# Fitting an antibody Fv to a bacterial 1,4-alpha-glucan branching enzyme

This site on a bacterial 1,4-alpha-glucan branching enzyme posed a problem of mixed chemistry. Basic side chains on strands lay near acidic ones on a helix, with aromatic and aliphatic groups around them, so a binder had to cover greasy surface without burying unpartnered charges. All structures and binding outcomes here came from a model, and none was measured.

Target sequence: MSESAKTTTDHDTIRKWAEARKGKPASVKGTGKGEEAGLLRINFPGYAEDNLEDISWEEFFEKFEEKKLAFLYQDEKDSHFSKLVNRDK

Starting Fv: VH: QVQLVQSGAEVKKPGASVKVSCKAFGYTSTSYVVHWVRQAPGQGLEWVGWIGAGVGDTRYAQKFQGRVTMTRDTSISTAYMELSRLRSDDTAVYYCARLSMSLLDALDSWGQGTMVTVSS VL: DIQMTQSPSSVSASVGDRVTIACQASQYIYTLLNWYQQRPGKAPQLLIYAASSLHSGVPSRFSGSGSGTDFTLTINSLQPEDFATYYCQQSVHEYYTFGGGTKLEIK

Computed backbone of the complex, before any changes:
């Protein structure tokens, strides 16, 4: 069994973790307004879903901070496990 | 519109192995995460494991470690689950299900199930 | 492993009733809890994801709530087609676990 997942709110940590795995910041289609991102995800190559649209890291982190999210992830080589969760427990 | 179609029912003797297939239709991508969940007659759902898009990208419930192997053939959009050293309490319907990243990794599409009966 | 405990294990109710099903996680799982409906003889179907988000096509009489360790599924104005077994399932870890199920029967 893998080690316990970690959480972070540090933008550089999130970006580096995702980019090391070729992941891109994404929003679920139909949940945003105009240029404002909707529900946030990380979109990985080979897992491409029709319901995801890629966005910039700037847009991602703007929504991330607006909704006071945290990033739950496995810090293991080649693990793609990640979730967006609320900061408050 | 995603459909998962599983191979037909199997009857096996104790000590044998079974390999269940799960073919995806209606995908624009040939890669996806597939979970396997079983249900013994009259019982609840029991998670077996998942196989991801990458080579060797598998995770198995501790109960099945050493007896289950999950593989895939992306050229035909098919995932497989093989369970070895079968015993009577492996009798169950085995489901495959697709993980949806947009739904926070919920299992949004399920195959019809494959009945595996283990009897002497 | 994260244990998921559902209660009650079964419930009898009439059409039009309000039914509440509970699910408790042995560890903190944020809102990473899904609900599935399984009608007799059928595969499970996703009902609710992320504790409270209805999956596409699910009637609004279904709702989910909770966070952390305690979660509920509520069915308002029970309909005949709602006879099924309901399962909660956590996705806070890369291995999943299901609750034991709650069988909903009509009186």
């Amino acid at each position: 069994m893998s080690e316990s997942a970690k959480t972070t709110t540090d933008h550089d940590t999130i970006r580096k973790w995702a980019e090391a795995r070729k992941g891109k910041p994404a929003s679920v289609k139909g949940t945003g307004k105009g240029e404002e991102a909707g529900l946030l995800r990380i979109n990985f190559p080979g897992y491409a879903e029709d319901n995801l649209e890629d966005i910039s890291w700037e847009e991602f982190f703007e929504k991330f901070e607006e909704k006071k999210l945290a990033f739950l992830y496995q810090d293991e080589k080649d693990s793609h496990f990640s979730k967006l969760v609320n900061r408050d427990k | 519109q995603v459909q998962l179609v599983q191979s037909g029912a199997e009857v096996k003797k104790p000590g044998a192995s079974v390999k269940v297939s799960c073919k995806a239709f209606g995908y624009t991508s040939t890669s996806y995460v597939v979970h396997w969940v079983r249900q013994a007659p009259g019982q609840g759902l029991e998670w077996v494991g998942w196989i991801g898009a990458g080579v060797g990208d598998t995770r198995y419930a501790q109960k099945f470690q050493g007896r289950v192997t999950m593989t895939r053939d992306t050229s035909i959009s098919t995932a497989y689950m093989e369970l070895s050293r079968l015993r009577s309490d492996d009798t169950a319907v085995y489901y495959c299900a697709r993980l949806s990243m947009s739904l926070l990794d919920a299992l949004d599409s399920w195959g019809q199930g494959t009945m595996v009966t283990v009897s002497s | 492993d994260i244990q998921m405990t559902q209660s009650p294990s079964s419930v009898s109710a009439s059409v039009g009733d309000r039914v509440t099903i509970a699910c408790q996680a042995s560890q903190y799982i944020y809102t990473l809890l899904n609900w599935y409906q399984q009608r007799p003889g059928k595969a499970p179907q996703l009902l609710i994801y992320a504790a409270s988000s209805l999956h596409s096509g699910v009637p609004s009489r279904f709702s989910g709530s909770g966070s952390g360790t305690d979660f509920t599924l509520t069915i308002n104005s029970l309909q005949p087609e709602d006879f099924a077994t309901y399962y909660c399932q956590q996705s806070v870890h890369e291995y999943y676990t299901f609750g034991g199920g709650t069988k909903l029967e009509i009186k």

Numbering is sequential along each chain rather than by an antibody scheme. Binder residues are marked heavy or light, and all others belong to the target.

## CDR-H3 and the neighbouring loops

The first design combined heavy Met101Leu, heavy Asp105Gln and light Leu32Val, and it badly underperformed the start in silico. In CDR-H3, heavy Met101 had rested against target Tyr47 and heavy Asp105 had formed a salt bridge with Lys83, while light Leu32 in CDR-L1 covered Lys83 and Val85. The variant had no reliable pose. Losing the charge was a plausible cost, but the edits could not be separated.

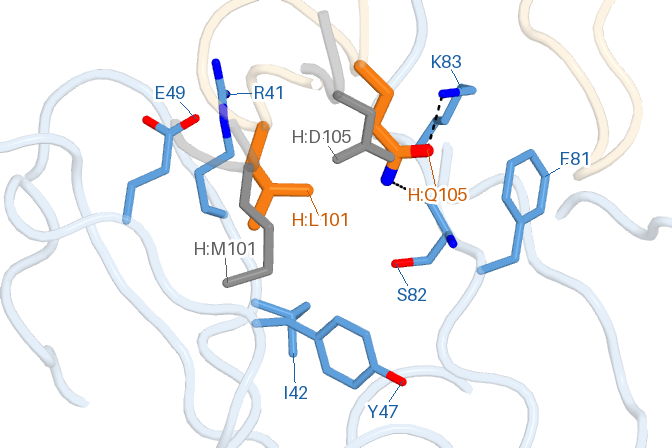
Heavy Met101Leu and Asp105Gln near target Arg41, Tyr47 and Lys83, with old side chains gray, new ones orange and target residues blue. The close-ups each come from a single predicted structure, whose polar contacts are dashed; some don't hold up in repeat predictions, and the text doesn't count them.

Heavy Val33Met in CDR-H1 with light Glu94Phe in CDR-L3 roughly matched the start in silico. The phenylalanine removed an acid from beside target Glu76, kept the Phe81 contact and reached Glu3 and Gln74. The methionine lost valine's contact with Tyr47, and the shifted pose gave up hydrogen bonds to Glu49. Gains and losses may have cancelled, and neither edit was kept.

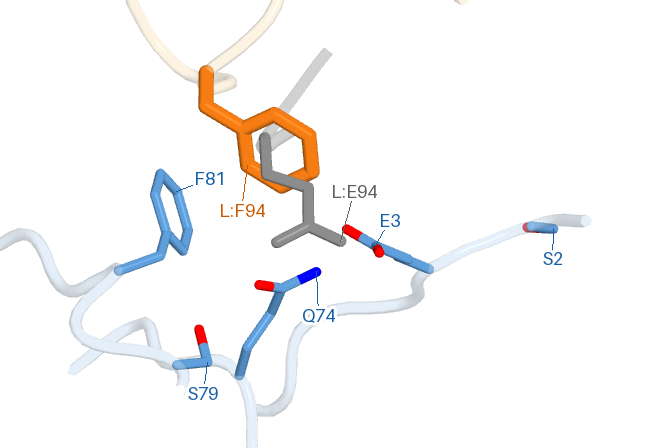
Light Glu94Phe beside target Glu3, Gln74 and Phe81.

Two CDR-H3 edits, heavy Ser102Ala and Leu103Val, together underperformed the start in silico. The serine had touched target Val28 and made backbone hydrogen bonds to Arg41 and Glu49, whereas the leucine only grazed Arg41. Without a dependable new pose, the cause remained unclear.

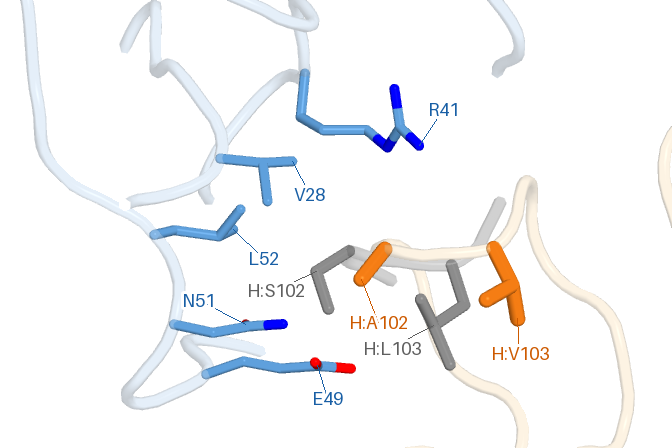
Heavy Ser102Ala and Leu103Val near target Val28, Arg41 and Glu49.

Heavy Asp105Pro alone underperformed the start by a wide margin in silico. The model could not place this design with confidence. Proline cannot replace the salt bridge to target Lys83 and also restricts the backbone, so either charge or loop shape could have been responsible.

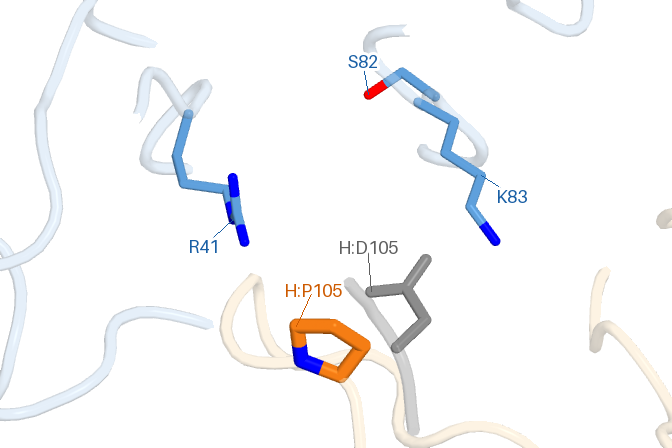
Heavy Asp105Pro beside target Arg41 and Lys83.

A design with heavy Arg59Ser, heavy Met101Tyr and light Tyr95Leu underperformed the start in silico. Heavy Arg59 in CDR-H2 had only brushed target Glu76, heavy Met101 had met Tyr47, and light Tyr95 in CDR-L3 had leaned on Met1. A rigid ring may have fitted less easily than methionine, but no trustworthy pose supported that idea.

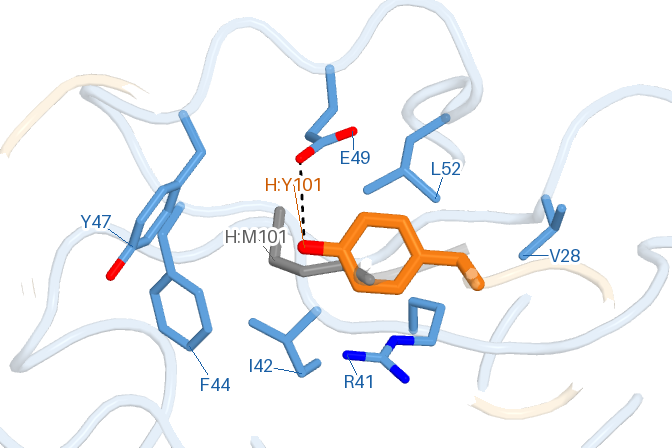
Heavy Met101Tyr among target Arg41, Tyr47, Glu49 and Leu52.

Heavy Ser102Ala, heavy Leu104Glu and light His93Thr together outperformed the start in silico and became the running best. The leucine had lain against target Arg41 and Lys83, and the glutamate formed a salt bridge with Arg41. The alanine kept only faint contacts, while the CDR-L3 threonine was as peripheral as the histidine before it. Offering an acid to a basic patch seemed the likeliest benefit, although no design isolated it.

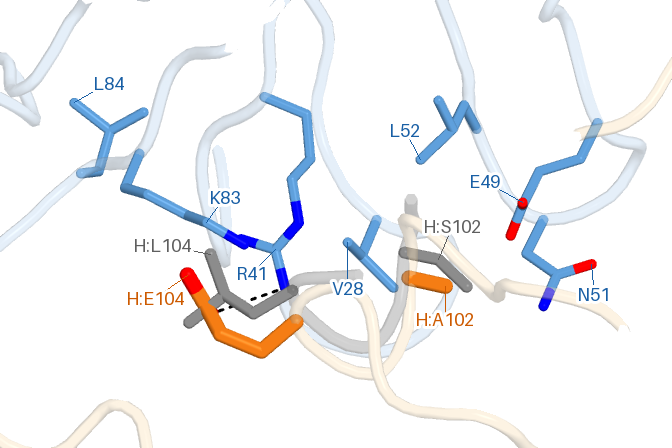
Heavy Ser102Ala and Leu104Glu near target Val28, Arg41 and Lys83.

Heavy Met101Ile came out about level with the running best in silico and was not kept. The backbone hydrogen bonds to target Arg41 and Glu49 survived a shift in pose, and isoleucine added packing against Arg41, Tyr47 and Leu52. The position evidently tolerated another medium-sized hydrophobe, though the extra contacts brought no predicted gain.

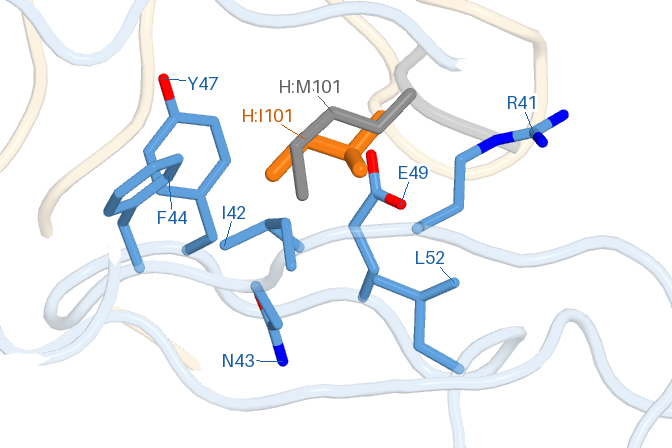
Heavy Met101Ile among target Arg41, Tyr47 and Leu52.

## The heavy-chain loops along target Gly46 to Asp50

With heavy Ser31His in CDR-H1, the next design outperformed the running best in silico, and the edit was carried forward. Serine had skimmed target Gly46, Tyr47 and Ala48, and histidine sat just as loosely by Ala48 and Glu49. Nearby, however, heavy Ser29 gained packing and a hydrogen bond with Asp50, while light Glu94 lost a hydrogen bond to Ser79. The benefit may have been indirect, through the seating of CDR-H1.

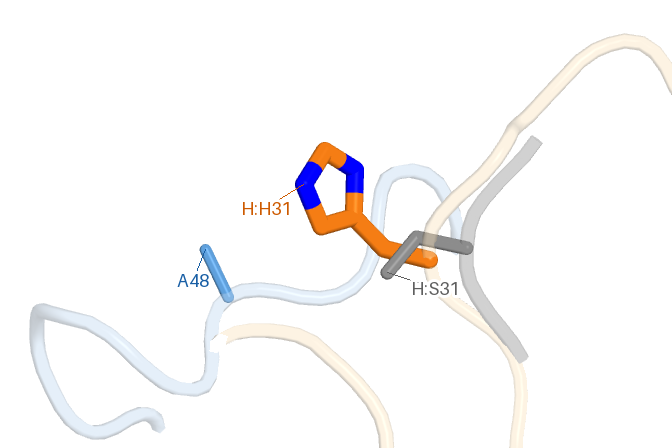
Heavy Ser31His beside target Ala48, with the old binder laid onto the new pose.

Pairing heavy Ser29Arg with light Tyr96Asp gave a design that underperformed in silico. Arginine might seem a natural partner for target Asp50, but it settled against Ala48 and abandoned serine's hydrogen bond. The pose moved, and heavy Asp105 lost the salt bridge it had by then acquired with Arg41. Light position 96 in CDR-L3 made no stable target contact either way, though an effect within the Fv remained possible.

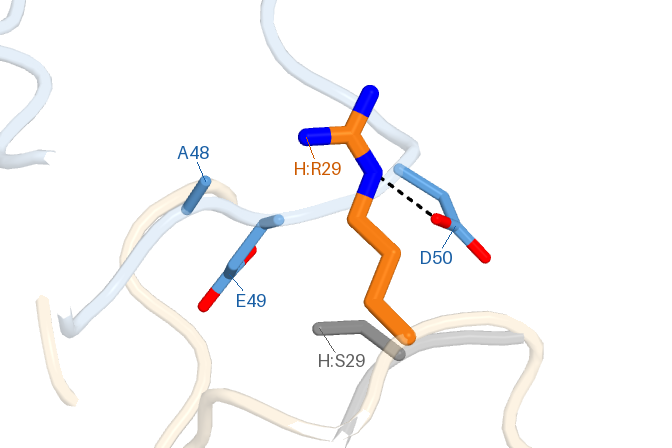
Heavy Ser29Arg near target Ala48 and Asp50, with the old binder laid onto the new pose.

Heavy Ser29Lys, Asp57Tyr and Met101Trp together underperformed severely in silico. The lysine lost target Asp50, and in CDR-H2 the tyrosine traded aspartate's hydrogen bond with Tyr47 for packing on His80. Tryptophan kept the Arg41 backbone bond and the Leu52 contact, but not methionine's packing on Val28 and Glu49. Its bulk may have contributed to a shift that parted heavy Asp105 from Arg41.

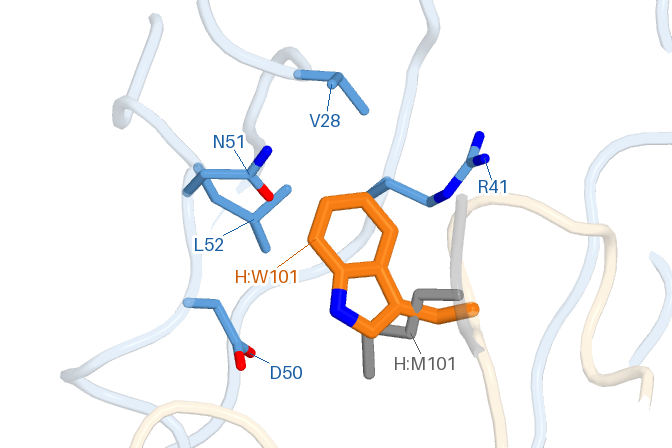
Heavy Met101Trp near target Val28, Arg41 and Leu52, with the old binder laid onto the new pose.

The combination of heavy Ser29Phe, Val55Tyr and Met101Trp also greatly underperformed in silico. The CDR-H2 tyrosine retained valine's contacts with target Gly46 and Tyr47 and added His80, while tryptophan lay against Phe44, Tyr47 and Glu49. Phenylalanine found no steady partner, and the pose moved. The added aromatic surface apparently did not repay the lost Asp50 hydrogen bond and the broken bridge from heavy Asp105 to Arg41.

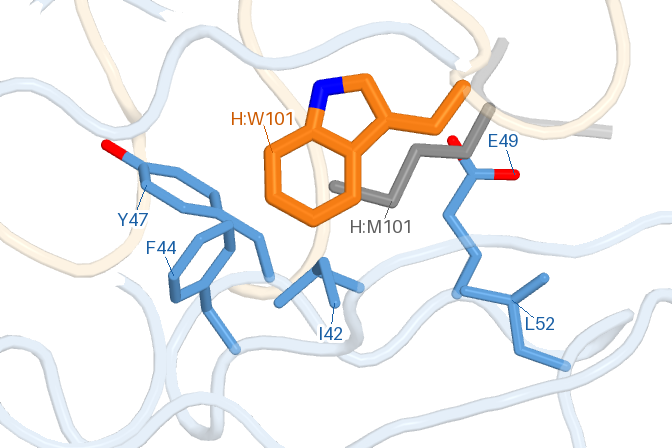
Heavy Met101Trp near target Phe44, Tyr47 and Glu49, with the old binder laid onto the new pose.

## Target Arg41 and Lys83

Heavy Ala102Gly with Asp105Lys underperformed the running best by a large margin in silico. The alanine had made only glancing contacts, but the aspartate had bridged both target Arg41 and Lys83. No reliable pose emerged. Lysine probably faced repulsion from that pair, and glycine may also have loosened the loop.

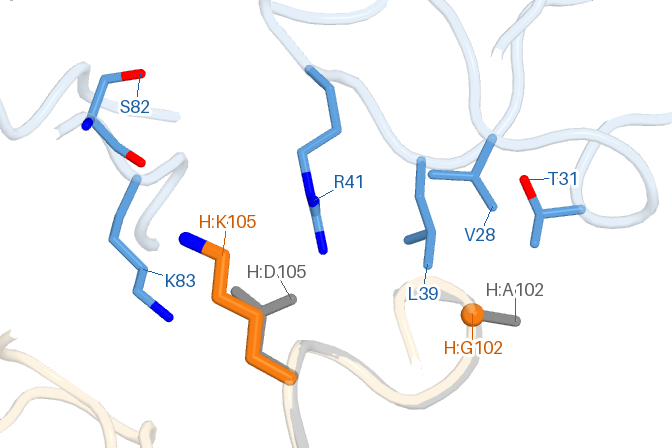
Heavy Asp105Lys and Ala102Gly near target Val28, Arg41 and Lys83, with the variant laid onto the earlier pose.

In silico, heavy Asp105Ala with light Tyr28Arg likewise underperformed heavily. In CDR-L1, the arginine replaced a faint touch on target Asp88 with packing on Lys89 and a hydrogen bond to its backbone. Alanine surrendered both salt bridges, and heavy Ser29 left Asp50 as the pose shifted. A gain at the rim seemingly could not offset those losses.

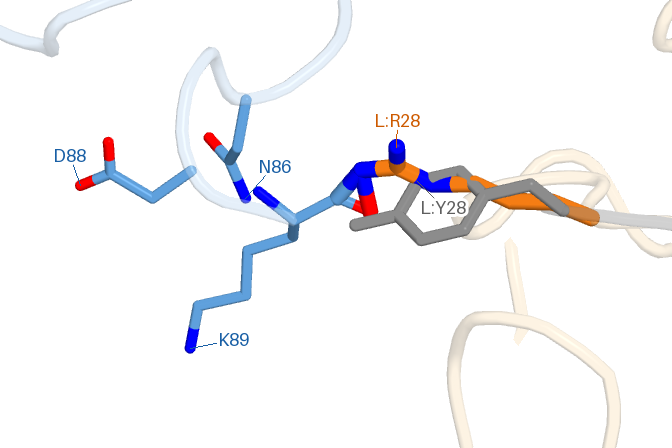
Light Tyr28Arg beside target Asn86, Asp88 and Lys89.

## Around target Tyr47 and the light-chain edge

The single CDR-H1 edit heavy Tyr32His underperformed in silico. Tyrosine had held no stable target contact, and histidine scarcely reached Glu49. Heavy Met101 exchanged packing on Val28 for Arg41, and light Tyr95 lost Met1. These small changes did not clearly explain the result, though the tyrosine may have supported the binder's own loops.

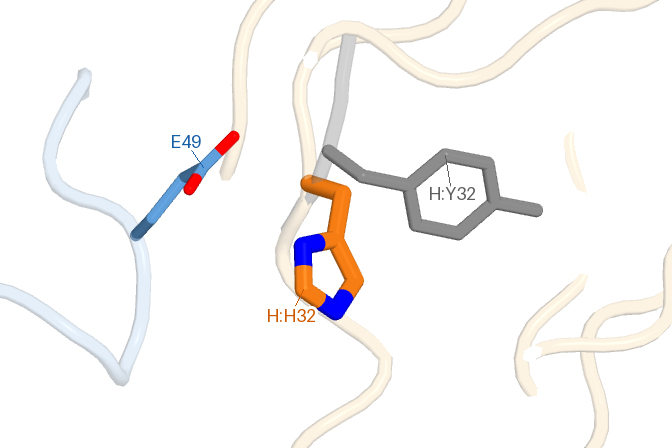
Heavy Tyr32His beside target Glu49.

Heavy Asp57Glu combined with Met101Ile underperformed the running best in silico. The longer acid hydrogen-bonded to target His80 instead of Tyr47, and isoleucine packed against Arg41, Tyr47, Glu49 and Leu52. In the altered pose, heavy Arg59 gained a salt bridge with Glu76, but heavy Ser29 lost Asp50 and heavy Asp105 lost Arg41. Since isoleucine had been neutral in an earlier background, the glutamate was the likelier cause.

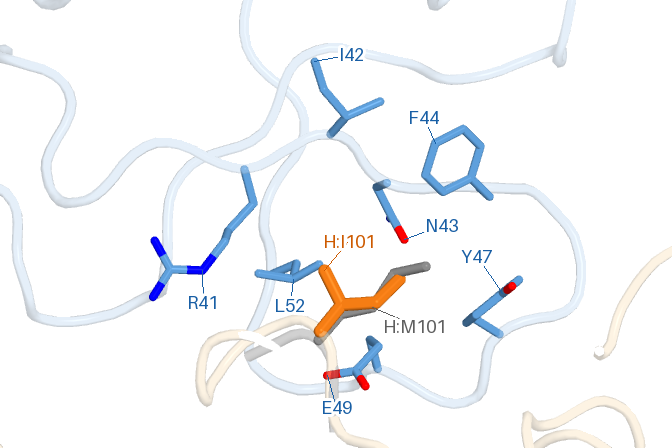
Heavy Met101Ile near target Arg41, Tyr47 and Leu52, with the old binder laid onto the new pose.

A design carrying heavy Ala53Tyr, light Tyr30Arg and light Tyr96Lys underperformed sharply in silico. The CDR-L1 arginine kept tyrosine's contact with target Val85, bonded to the Asn86 backbone and paired with Asp88. In CDR-H2, however, the new tyrosine lost alanine's packing on Glu49, and the light-chain lysine found no steady partner. Extra bulk may have driven the shift that pulled heavy Ser29 from Asp50.

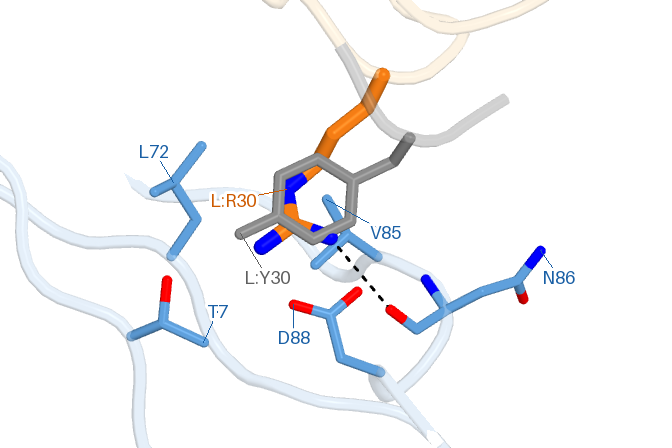
Light Tyr30Arg beside target Val85, Asn86 and Asp88.

Heavy Gly52Arg with light Ser91Asn outperformed the running best in silico, and both edits were kept. Where glycine had made no lasting contact, the CDR-H2 arginine lay against target Tyr47, and heavy His31 gained packing on Gly46, Tyr47 and Ala48. The CDR-L3 asparagine preserved serine's backbone hydrogen bond to Lys83. Arginine's long chain and flat head suit an aromatic neighbour, which could explain the gain, but neither edit was tested alone.

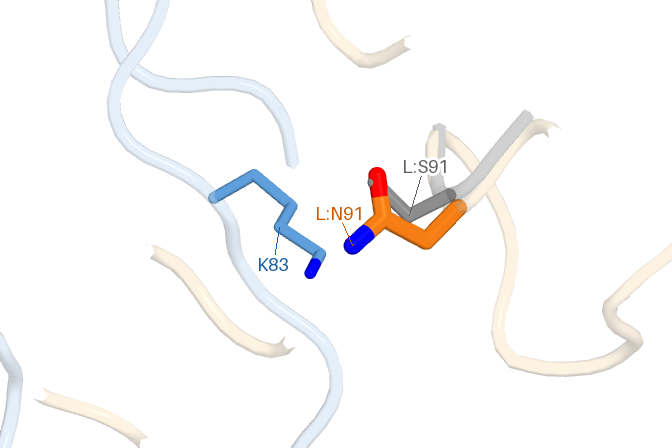
Light Ser91Asn beside target Lys83.

Light Glu94Ile underperformed that design by a wide margin in silico. Both side chains rested on target Phe81, but the pose shifted, taking light Tyr28 off Asp88 and heavy Glu104 off Leu39. Phenylalanine had been tolerated here in an earlier paired design, so isoleucine's branched shape or the changed background was a more plausible cause than lost charge alone.

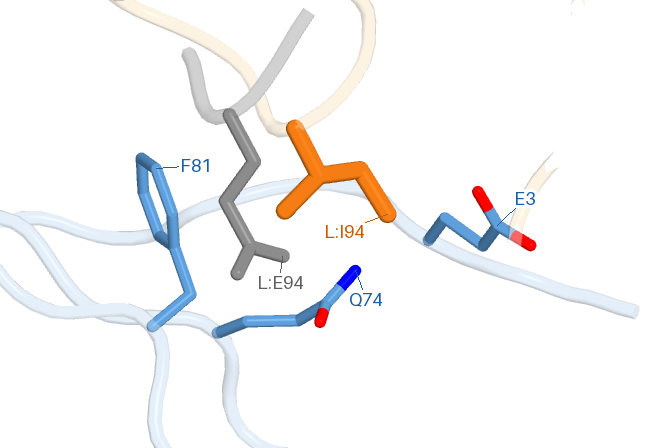
Light Glu94Ile beside target Glu3, Gln74 and Phe81.

## The whole interface

The overall best design carried heavy Ser31His, Gly52Arg, Ser102Ala and Leu104Glu, with light Ser91Asn and His93Thr. It far outperformed the start in silico, and its interface was predicted with confidence.

Final Fv: VH: QVQLVQSGAEVKKPGASVKVSCKAFGYTSTHYVVHWVRQAPGQGLEWVGWIRAGVGDTRYAQKFQGRVTMTRDTSISTAYMELSRLRSDDTAVYYCARLSMALEDALDSWGQGTMVTVSS VL: DIQMTQSPSSVSASVGDRVTIACQASQYIYTLLNWYQQRPGKAPQLLIYAASSLHSGVPSRFSGSGSGTDFTLTINSLQPEDFATYYCQQNVTEYYTFGGGTKLEIK

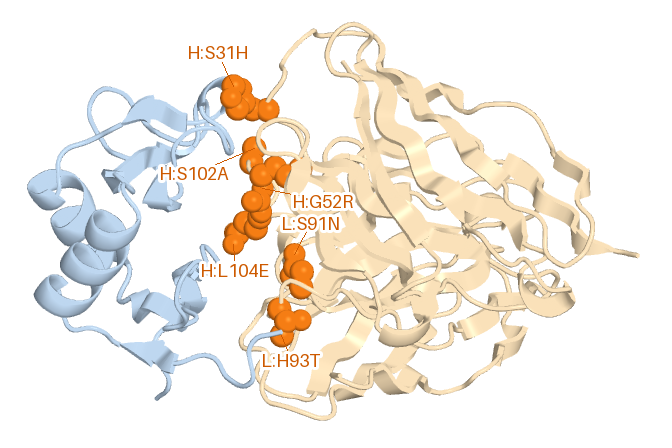
The final complex, with the target pale blue, the binder pale orange and side chains that differ from the start as orange spheres.

The predictions favored an acidic CDR-H3 facing target Arg41 and Lys83. Heavy Asp105 bridged both, and every design that replaced it fared far worse. Heavy Glu104 belonged to a favored combination, although it ended up against Leu39 rather than paired with Arg41. Heavy position 101 suited methionine or isoleucine, with its backbone bonded to Arg41.

Along target Gly46 to Asp50, the predictions favored a small hydrogen-bonding serine at heavy 29, with heavy His31, Arg52 and Val55 gathered around Tyr47. On the light chain, they favored tyrosines at 28 and 30 against target Asp88 and Val85, a backbone bond from light Asn91 to Lys83, and light Glu94 against Phe81.

The models argued directly against heavy Asp105Pro, heavy Tyr32His and light Glu94Ile. On the weaker evidence of combined edits, they also disfavored bulky residues at heavy 29 and 53, aromatics at heavy 101 and replacements for heavy Asp57. New contacts at the rim brought no net predicted benefit when the binder lost its hold on target Asp50 or the basic pair.